# A nanobody against a SWIM zinc finger family protein

An arginine at the start of a helix, just past a short loop, stands out on this largely helical surface of a SWIM zinc finger family protein from Plasticicumulans sp. All structures and binding outcomes here come from computation, and none has been measured.

Target: MSETLETLLTPMTLVRSTDRATLQRAQPYAEGDAITWLTVEPQRLEARVQGSRPQPYVVEFAVRNDELRRRCNCPMGNEGGFCKHLAAVALAWLAGRAAAGLTEGELPTIRRHLQSLPAAELVELLMQHAVEDQALRARLLR

Starting nanobody: DVQLVESGGGLVQPGGSLRLSCAASESISSSLLLAWYRQGPGEQRELVAVIFSNGFTGYADSVKGRFTISRDNAKNMVYLLMSNLRPEDTAVYYCNRNFGGPWGQGTQVTVSS

The two are predicted to dock like this:
């Protein structure tokens, strides 16, 4: 019944909310370590984005009345604009959602299992995945 | 200035399928997102599908379940597989990266009985 971030903060919504220049400026923030996740829940996320000033900006996406609300305390965000900090958090969140593709609680279980395996089995799991995943191969061959 | 060249359009009957291709003049492996847009007669250009560098995809509601976007970074290609085509899918289709311009010539898709 109720909408969630997964249903409202989508790739299409992001692309429709902003422009090329803003997304281009957001990309380094999303790919680097400028973002600190404070809250990540089905209907709300909050993060800090380190800009050029000492105090990071605070970014929020929330579902209110089945509508997506967004907020950033930078100058553009305070005026209601879709700033590069909002775009960066959205990009990073969507990137994590694509990688996750998971059911609730699944990641802690997987981590525990992987931590219990000997190195030789971890290598074999990675090799099996690398056969089918070009991006993983590229990373491993660096 | 990246060149993107669309191809694969044509005349098809309702319910038919087409695969559109987009060849890039430069590597697309570093492109954050790639997208297909379309513009029907007398309409504004609309976003149809997106694919992010991590493989995550999104679709307009009007094409969800019927269209599939994909990318082949090794070949510098983006594809749009269109199934169960309808007359309202008739448009010139364009690909684009990182919302970038300029736009190419596009490829015409006409769905008519």
């Amino acid at each position: 019944m109720s909408e969630t971030l997964e249903t409202l903060l989508t790739p299409m919504t992001l692309v429709r909310s902003t422009d090329r220049a803003t997304l281009q400026r957001a990309q380094p923030y999303a790919e680097g370590d400028a973002i600190t996740w404070l809250t990540v829940e089905p209907q709300r996320l909050e993060a800090r984005v380190q800009g050029s000033r000492p105090q990071p900006y605070v970014v929020e996406f929330a579902v209110r009345n089945d509508e997506l609300r967004r907020r950033c305390n930078c100058p553009m965000g305070n005026e209601g604009g879709f700033c590069k900090h909002l775009a960066a958090v959205a990009l990073a969140w969507l990137a994590g959602r694509a990688a996750a593709g998971l059911t609730e609680g699944e990641l802690p279980t997987i981590r525990r299992h992987l931590q219990s395996l000997p190195a030789a089995e971890l290598v074999e799991l990675l090799m099996q995945h690398a056969v089918e995943d070009q991006a993983l191969r590229a990373r491993l061959l660096r | 200035d990246v060149q993107l060249v669309e191809s694969g359009g044509g005349l098809v009957q309702p319910g038919g399928s087409l695969r559109l291709s987009c060849a890039a003049s430069e590597s697309i492996s570093s492109s954050l997102l790639l997208a297909w847009y379309r513009q029907g007669p007398g309409e504004q250009r609309e976003l149809v599908a997106v694919i992010f560098s991590n493989g995550f995809t999104g679709y307009a509601d009007s094409v969800k379940g019927r269209f599939t976007i994909s990318r082949d970074n090794a070949k510098n290609m983006v594809y749009l597989l269109m199934s169960n085509l309808r007359p309202e899918d008739t448009a010139v289709y364009y690909c684009n990266r990182n919302f970038g311009g300029p736009w190419g010539q596009g490829t015409q898709v006409t769905v008519s009985s």

Numbering runs sequentially along each chain, not by an antibody scheme. Edits are always to the nanobody, and each candidate is compared with the baseline, the best design so far.

## The CDR loops

What's the likely effect of Asn54Ser in CDR2? The starting design has no reliable pose, so its contacts are unknown.

Result: Likely a loss in binding. The pose stays uncertain, leaving no contacts to explain why.

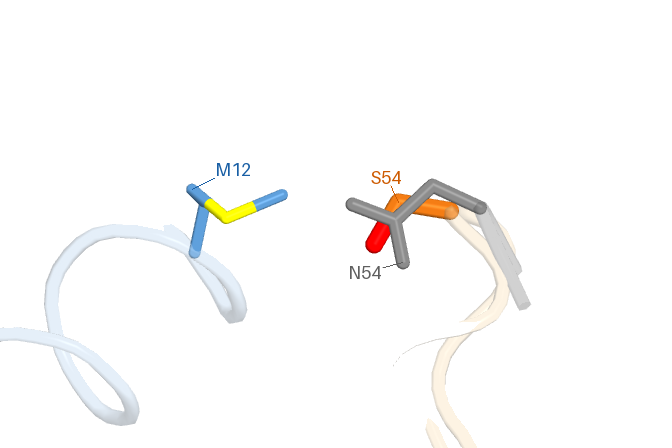
Asn54Ser near target Met12, with the old binder overlaid on the new pose; in the close-ups, old side chains are gray, new ones orange and target residues blue. These views use one predicted model apiece and draw its polar contacts as dashes; a bond that most other predictions lack is treated as absent in the text.

Does Leu32Phe + Asn54Ser + Gly100Ala, one edit in each CDR, compromise recognition of the target?

Result: Yes, predicted recognition suffers. Again no dependable pose emerges, and the cause is unclear.

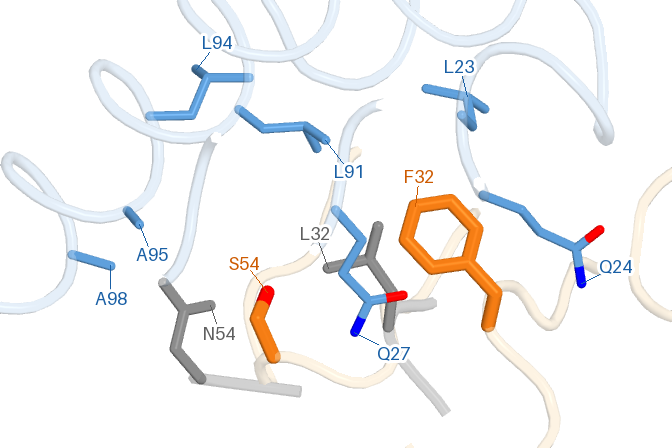
Leu32Phe + Asn54Ser with target Leu23, Gln24, Gln27, Leu91 and Leu94.

Consider Phe52Leu + Asn98Asp, in CDR2 and CDR3. Does it raise, lower or preserve binding?

Result: It raises predicted binding and becomes the baseline. A credible pose appears, with Leu52 against target Pro11 and Leu94, and Asp98 grazing target Arg20. Leucine may fit that nonpolar patch better and the acid may complement the arginine, but neither edit is tested alone.

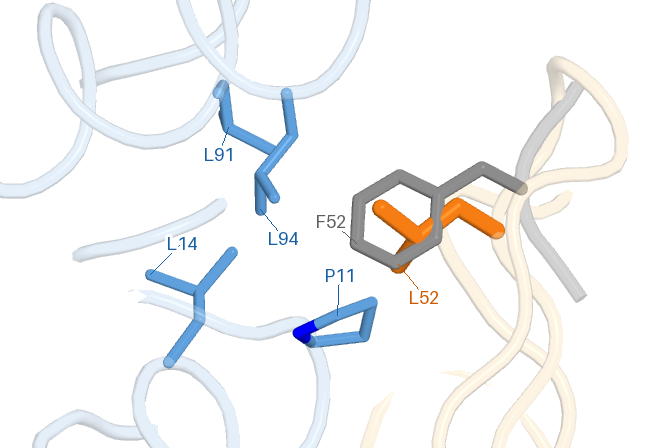
Phe52Leu with target Pro11, Leu14, Leu91 and Leu94.

## Around the target's Arg20 and the neighboring helices

Would you expect Leu32Tyr + Phe99Tyr to help the binder engage? Leu32 rests on target Leu23 and Gln24, while Phe99 covers target Val15, Thr18, Asp19, Arg20 and Leu23.

Result: No, it should greatly hinder engagement. The pose becomes unreliable, perhaps from added bulk at 32 or a buried hydroxyl at 99.

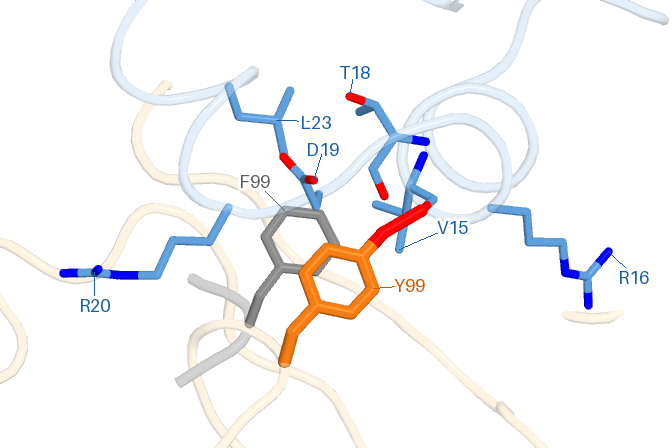
Phe99Tyr with target Val15, Thr18, Asp19, Arg20 and Leu23.

What's the likely effect of Tyr59Lys + Asp98Ser? Tyr59 brushes target Met12, and Asp98 brushes target Arg20.

Result: Likely a large loss in binding, with no settled pose. Such light contacts explain little, though both edits make the binder more positive, which may be unwelcome near an arginine.

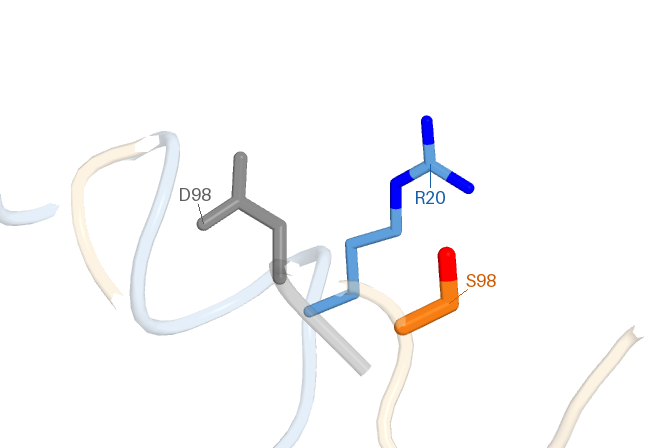
Asp98Ser superimposed on the baseline pose, with target Arg20.

Does Asn54Leu + Gly58Leu compromise recognition? Asn54 sits on target Ala95, and Gly58 just reaches target Pro11 and Met12.

Result: Yes, severely in the prediction, and the binder can no longer be placed with confidence. A leucine may crowd the space that glycine leaves, though either edit could be responsible.

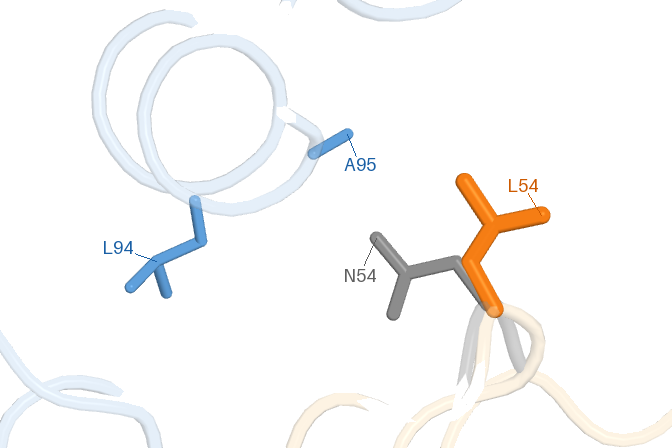
Asn54Leu superimposed on the baseline pose, with target Leu94 and Ala95.

Consider Leu32Ile, where the leucine lies against target Leu23 and Gln24. Does it raise, lower or preserve binding?

Result: It roughly preserves predicted binding, and the baseline stays. Ile32 meets target Leu23 and Gln27, so a similar aliphatic side chain seems to serve equally well.

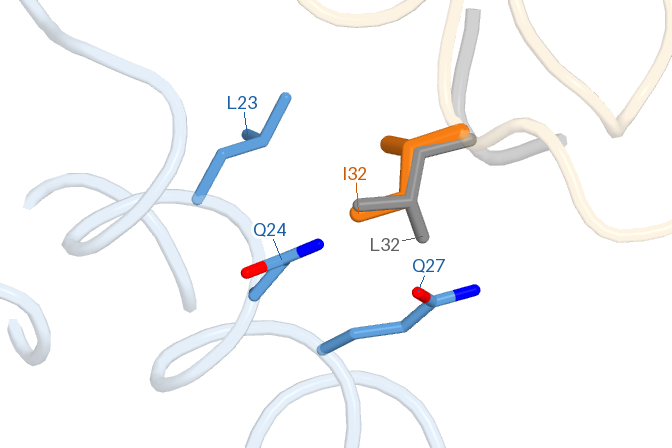
Leu32Ile with target Leu23, Gln24 and Gln27.

Would you expect Leu32Lys + Asn54Ile + Asp98Tyr to help? The old residues touch target Leu23 and Gln24, Ala95, and (lightly) Arg20, respectively.

Result: No, engagement should be much poorer, and the pose is uncertain. A charge against target Leu23, branching beside Ala95 and loss of the acid are all possible causes.

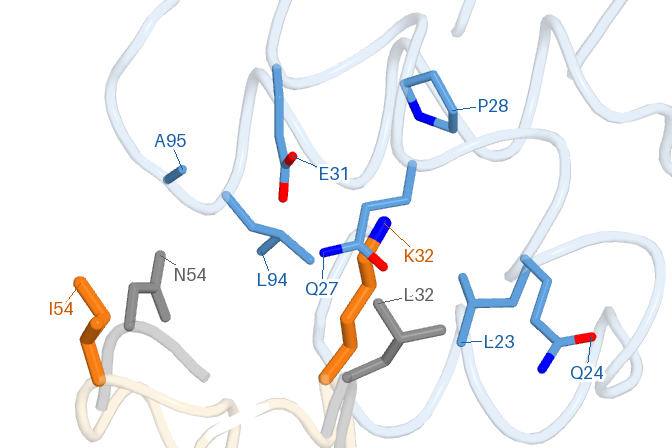
Leu32Lys + Asn54Ile superimposed on the baseline pose, with target Leu23, Gln24, Gln27, Leu94 and Ala95.

What's the likely effect of Asp98Glu, at the residue that skims target Arg20?

Result: Likely a loss in binding, with no trustworthy pose. The charge is unchanged, so aspartate's shorter reach or its influence on loop shape probably matters.

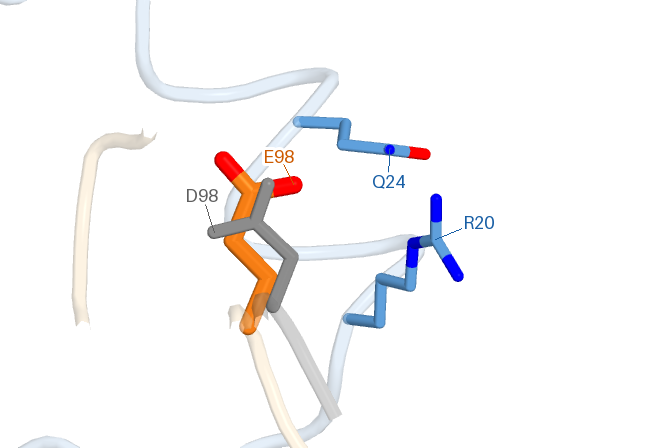
Asp98Glu with target Arg20 and Gln24.

Does Phe99Ile compromise recognition? The ring lies across target Val15, Thr18, Asp19, Arg20 and Leu23.

Result: No, predicted recognition improves, and the edit is carried forward. Ile99 keeps those contacts except Arg20. A compact, branched side chain may fit between the target's Val15 and Leu23 better than a ring does.

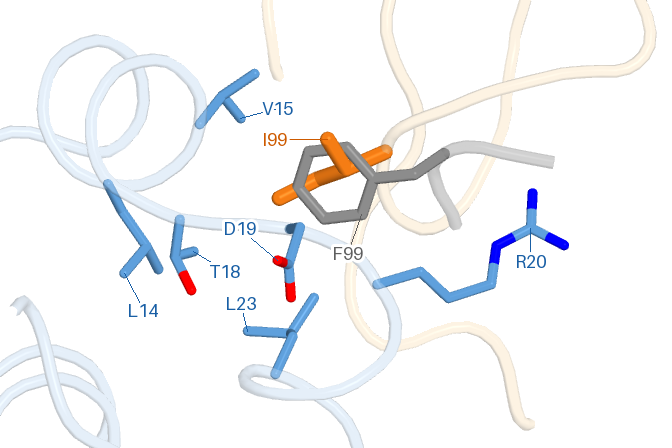
Phe99Ile with target Val15, Thr18, Asp19, Arg20 and Leu23.

Consider Tyr59Phe + Arg97Asp + Asp98Trp. Does it raise, lower or preserve binding? Tyr59 grazes target Met12, while binder Arg97 and Asp98 now each have a backbone hydrogen bond with target Arg20.

Result: It sharply lowers predicted binding, leaving no reliable pose. A charge reversal next to a bulky tryptophan could distort the backbone that holds the target's arginine.

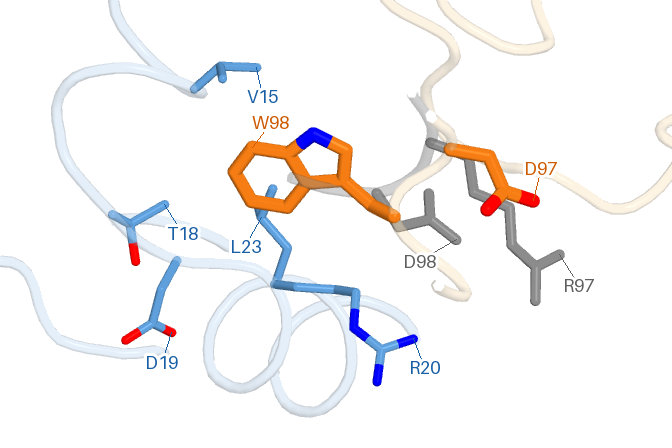
Arg97Asp + Asp98Trp with target Val15, Thr18, Asp19, Arg20 and Leu23.

Would you expect Leu32Ile + Arg97Gln to help? Leu32 currently contacts target Leu23 and Gln27, and binder Arg97 has its backbone hydrogen bond with target Arg20.

Result: Yes, it should help greatly, and both edits join the baseline. Ile32 spans target Leu23, Gln24, Gln27 and Leu91, while Gln97 touches Arg20 only lightly. Removing a positive charge near that arginine may ease repulsion. Leu32Ile alone made little difference on an earlier baseline, which points to Arg97Gln or the combination.

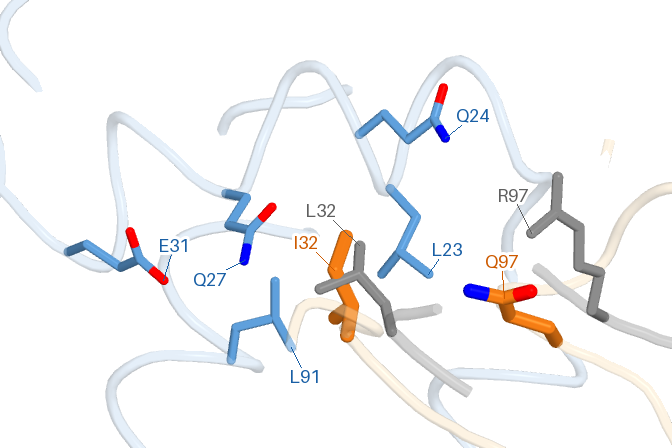
Leu32Ile + Arg97Gln with target Leu23, Gln24, Gln27 and Leu91.

## The nonpolar face and its rim

What's the likely effect of Leu33Arg + Leu52Asp? Leu33 nestles against target Val15 and Leu23, and Leu52 against target Pro11 and Leu94.

Result: Likely a large loss in binding. No firm pose remains, probably because burying charges against hydrocarbon strips them of water with little in return.

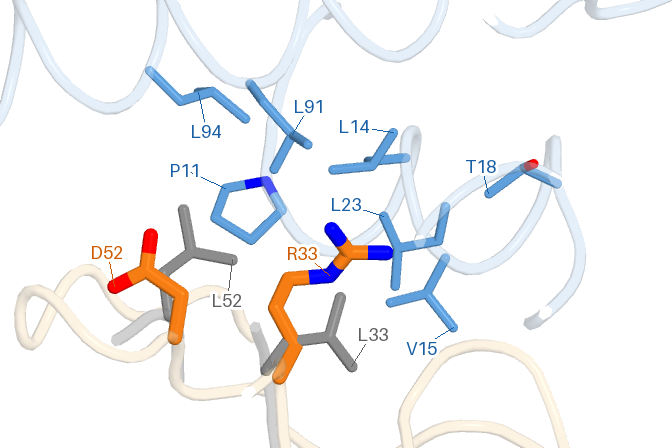
Leu33Arg + Leu52Asp superimposed on the baseline pose, with target Pro11, Val15, Leu23 and Leu94.

Does Phe56Ser compromise recognition? The ring rests on the target's Pro11, Leu94, Arg97 and Ala98.

Result: No, predicted recognition is about the same, and the baseline stays. Ser56 only grazes target Pro11, Leu94 and Ala98, while binder Asn54 settles against target Ala95. The ring appears dispensable, or the new contact compensates.

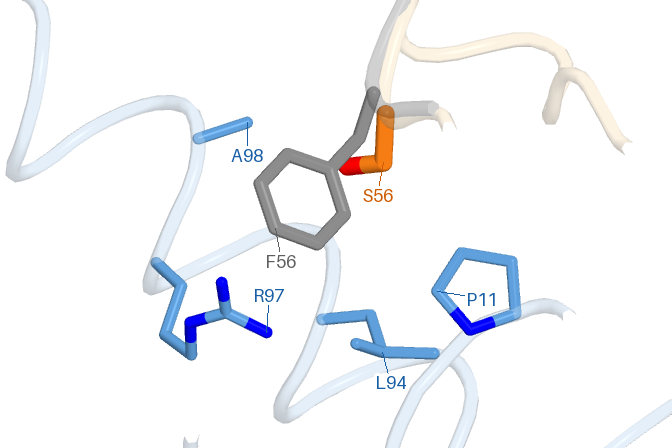
Phe56Ser with target Pro11, Leu94, Arg97 and Ala98.

Consider Val50Trp + Phe56Gln + Gly100Asp. Does it raise, lower or preserve binding? Val50 contacts target Pro11, Met12 and Val15, Phe56 lies on the patch just described, and Gly100 brushes target Arg20.

Result: It lowers predicted binding steeply, and the pose is no longer dependable. Since position 56 tolerates serine, crowding by Trp50 or loss of glycine's flexibility is the likelier cause.

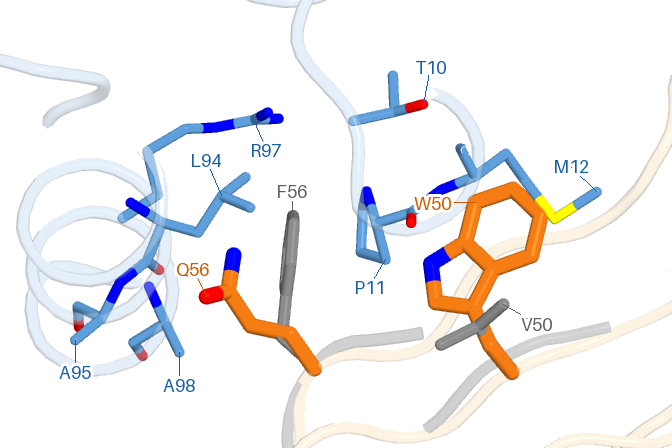
Val50Trp + Phe56Gln superimposed on the baseline pose, with target Pro11, Met12, Leu94 and Ala98.

Would you expect Ser53Lys + Asn54Ser + Phe56Ser to help? Ser53 has no lasting target contact, Asn54 skims target Leu94, Ala95 and Ala98, and Phe56 covers target Pro11, Leu94, Arg97 and Ala98.

Result: Yes, it should help, and all three edits are kept. Lys53 forms a salt bridge with target Glu31, Ser54 sits against target Ala95, and Ser56 keeps only light contacts. The salt bridge is a plausible source of the gain, since Phe56Ser alone changes little and Asn54Ser set back the starting design, but Ser53Lys is never tested alone.

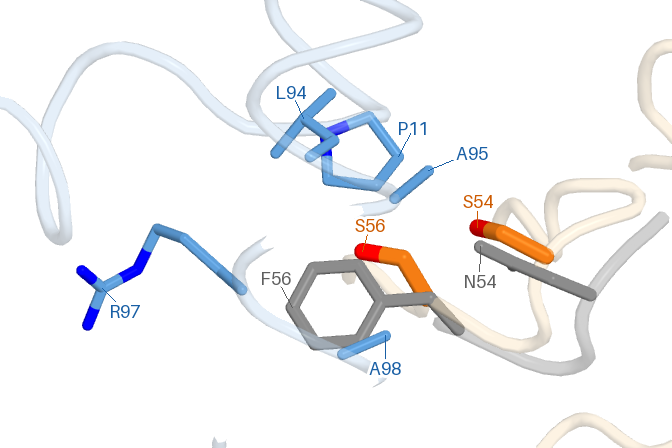
Asn54Ser + Phe56Ser with target Pro11, Leu94, Ala95, Arg97 and Ala98.

What's the likely effect of Leu33Phe + Gly101Glu? Leu33 contacts target Val15 and Leu23, and Gly101 just reaches target Arg20.

Result: Likely a loss in binding. Both new residues keep the same partners, but binder Gln97 loses the baseline's backbone hydrogen bond with target Arg20, and Ile99 loses contact with target Leu23. Either larger side chain may be nudging CDR3 out of place.

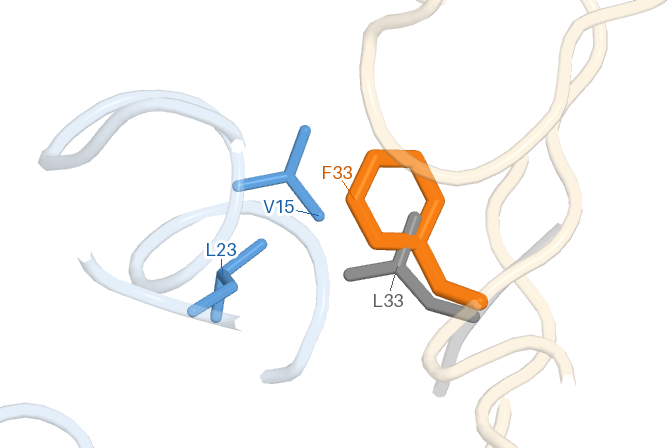
Leu33Phe with target Val15 and Leu23.

## What the target wants from a binder

The best design carries Leu32Ile + Phe52Leu + Ser53Lys + Asn54Ser + Phe56Ser + Arg97Gln + Asn98Asp + Phe99Ile. It has a confident modelled interface and is predicted to bind far better than the start.

Final nanobody: DVQLVESGGGLVQPGGSLRLSCAASESISSSILLAWYRQGPGEQRELVAVILKSGSTGYADSVKGRFTISRDNAKNMVYLLMSNLRPEDTAVYYCNQDIGGPWGQGTQVTVSS

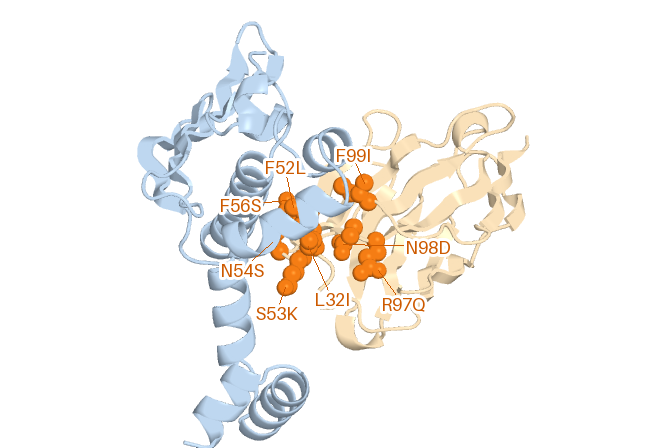
The final complex, with the target pale blue, the binder pale orange and side chains that differ from the start as orange spheres.

The predictions favor medium-sized aliphatic side chains across the center. Binder Ile32, Leu33 and Ile99 gather around target Leu23, with the latter two also reaching target Val15. Binder Val50 and framework Leu47 cover target Met12 and Val15, and binder Leu52 meets target Pro11 and Leu94.

At the rim, they favor a lysine at binder position 53 facing target Glu31, and accept small serines at 54 and 56. Near target Arg20, they favor a neutral glutamine at 97, with its backbone hydrogen bond, and a short aspartate at 98.

Avoid rings or charges at binder positions 32, 33, 50 and 52, a ring at 99, and replacing Asp98 or the glycines at 58, 100 and 101. Most of these cautions come from combined edits, so they are less certain for any one position.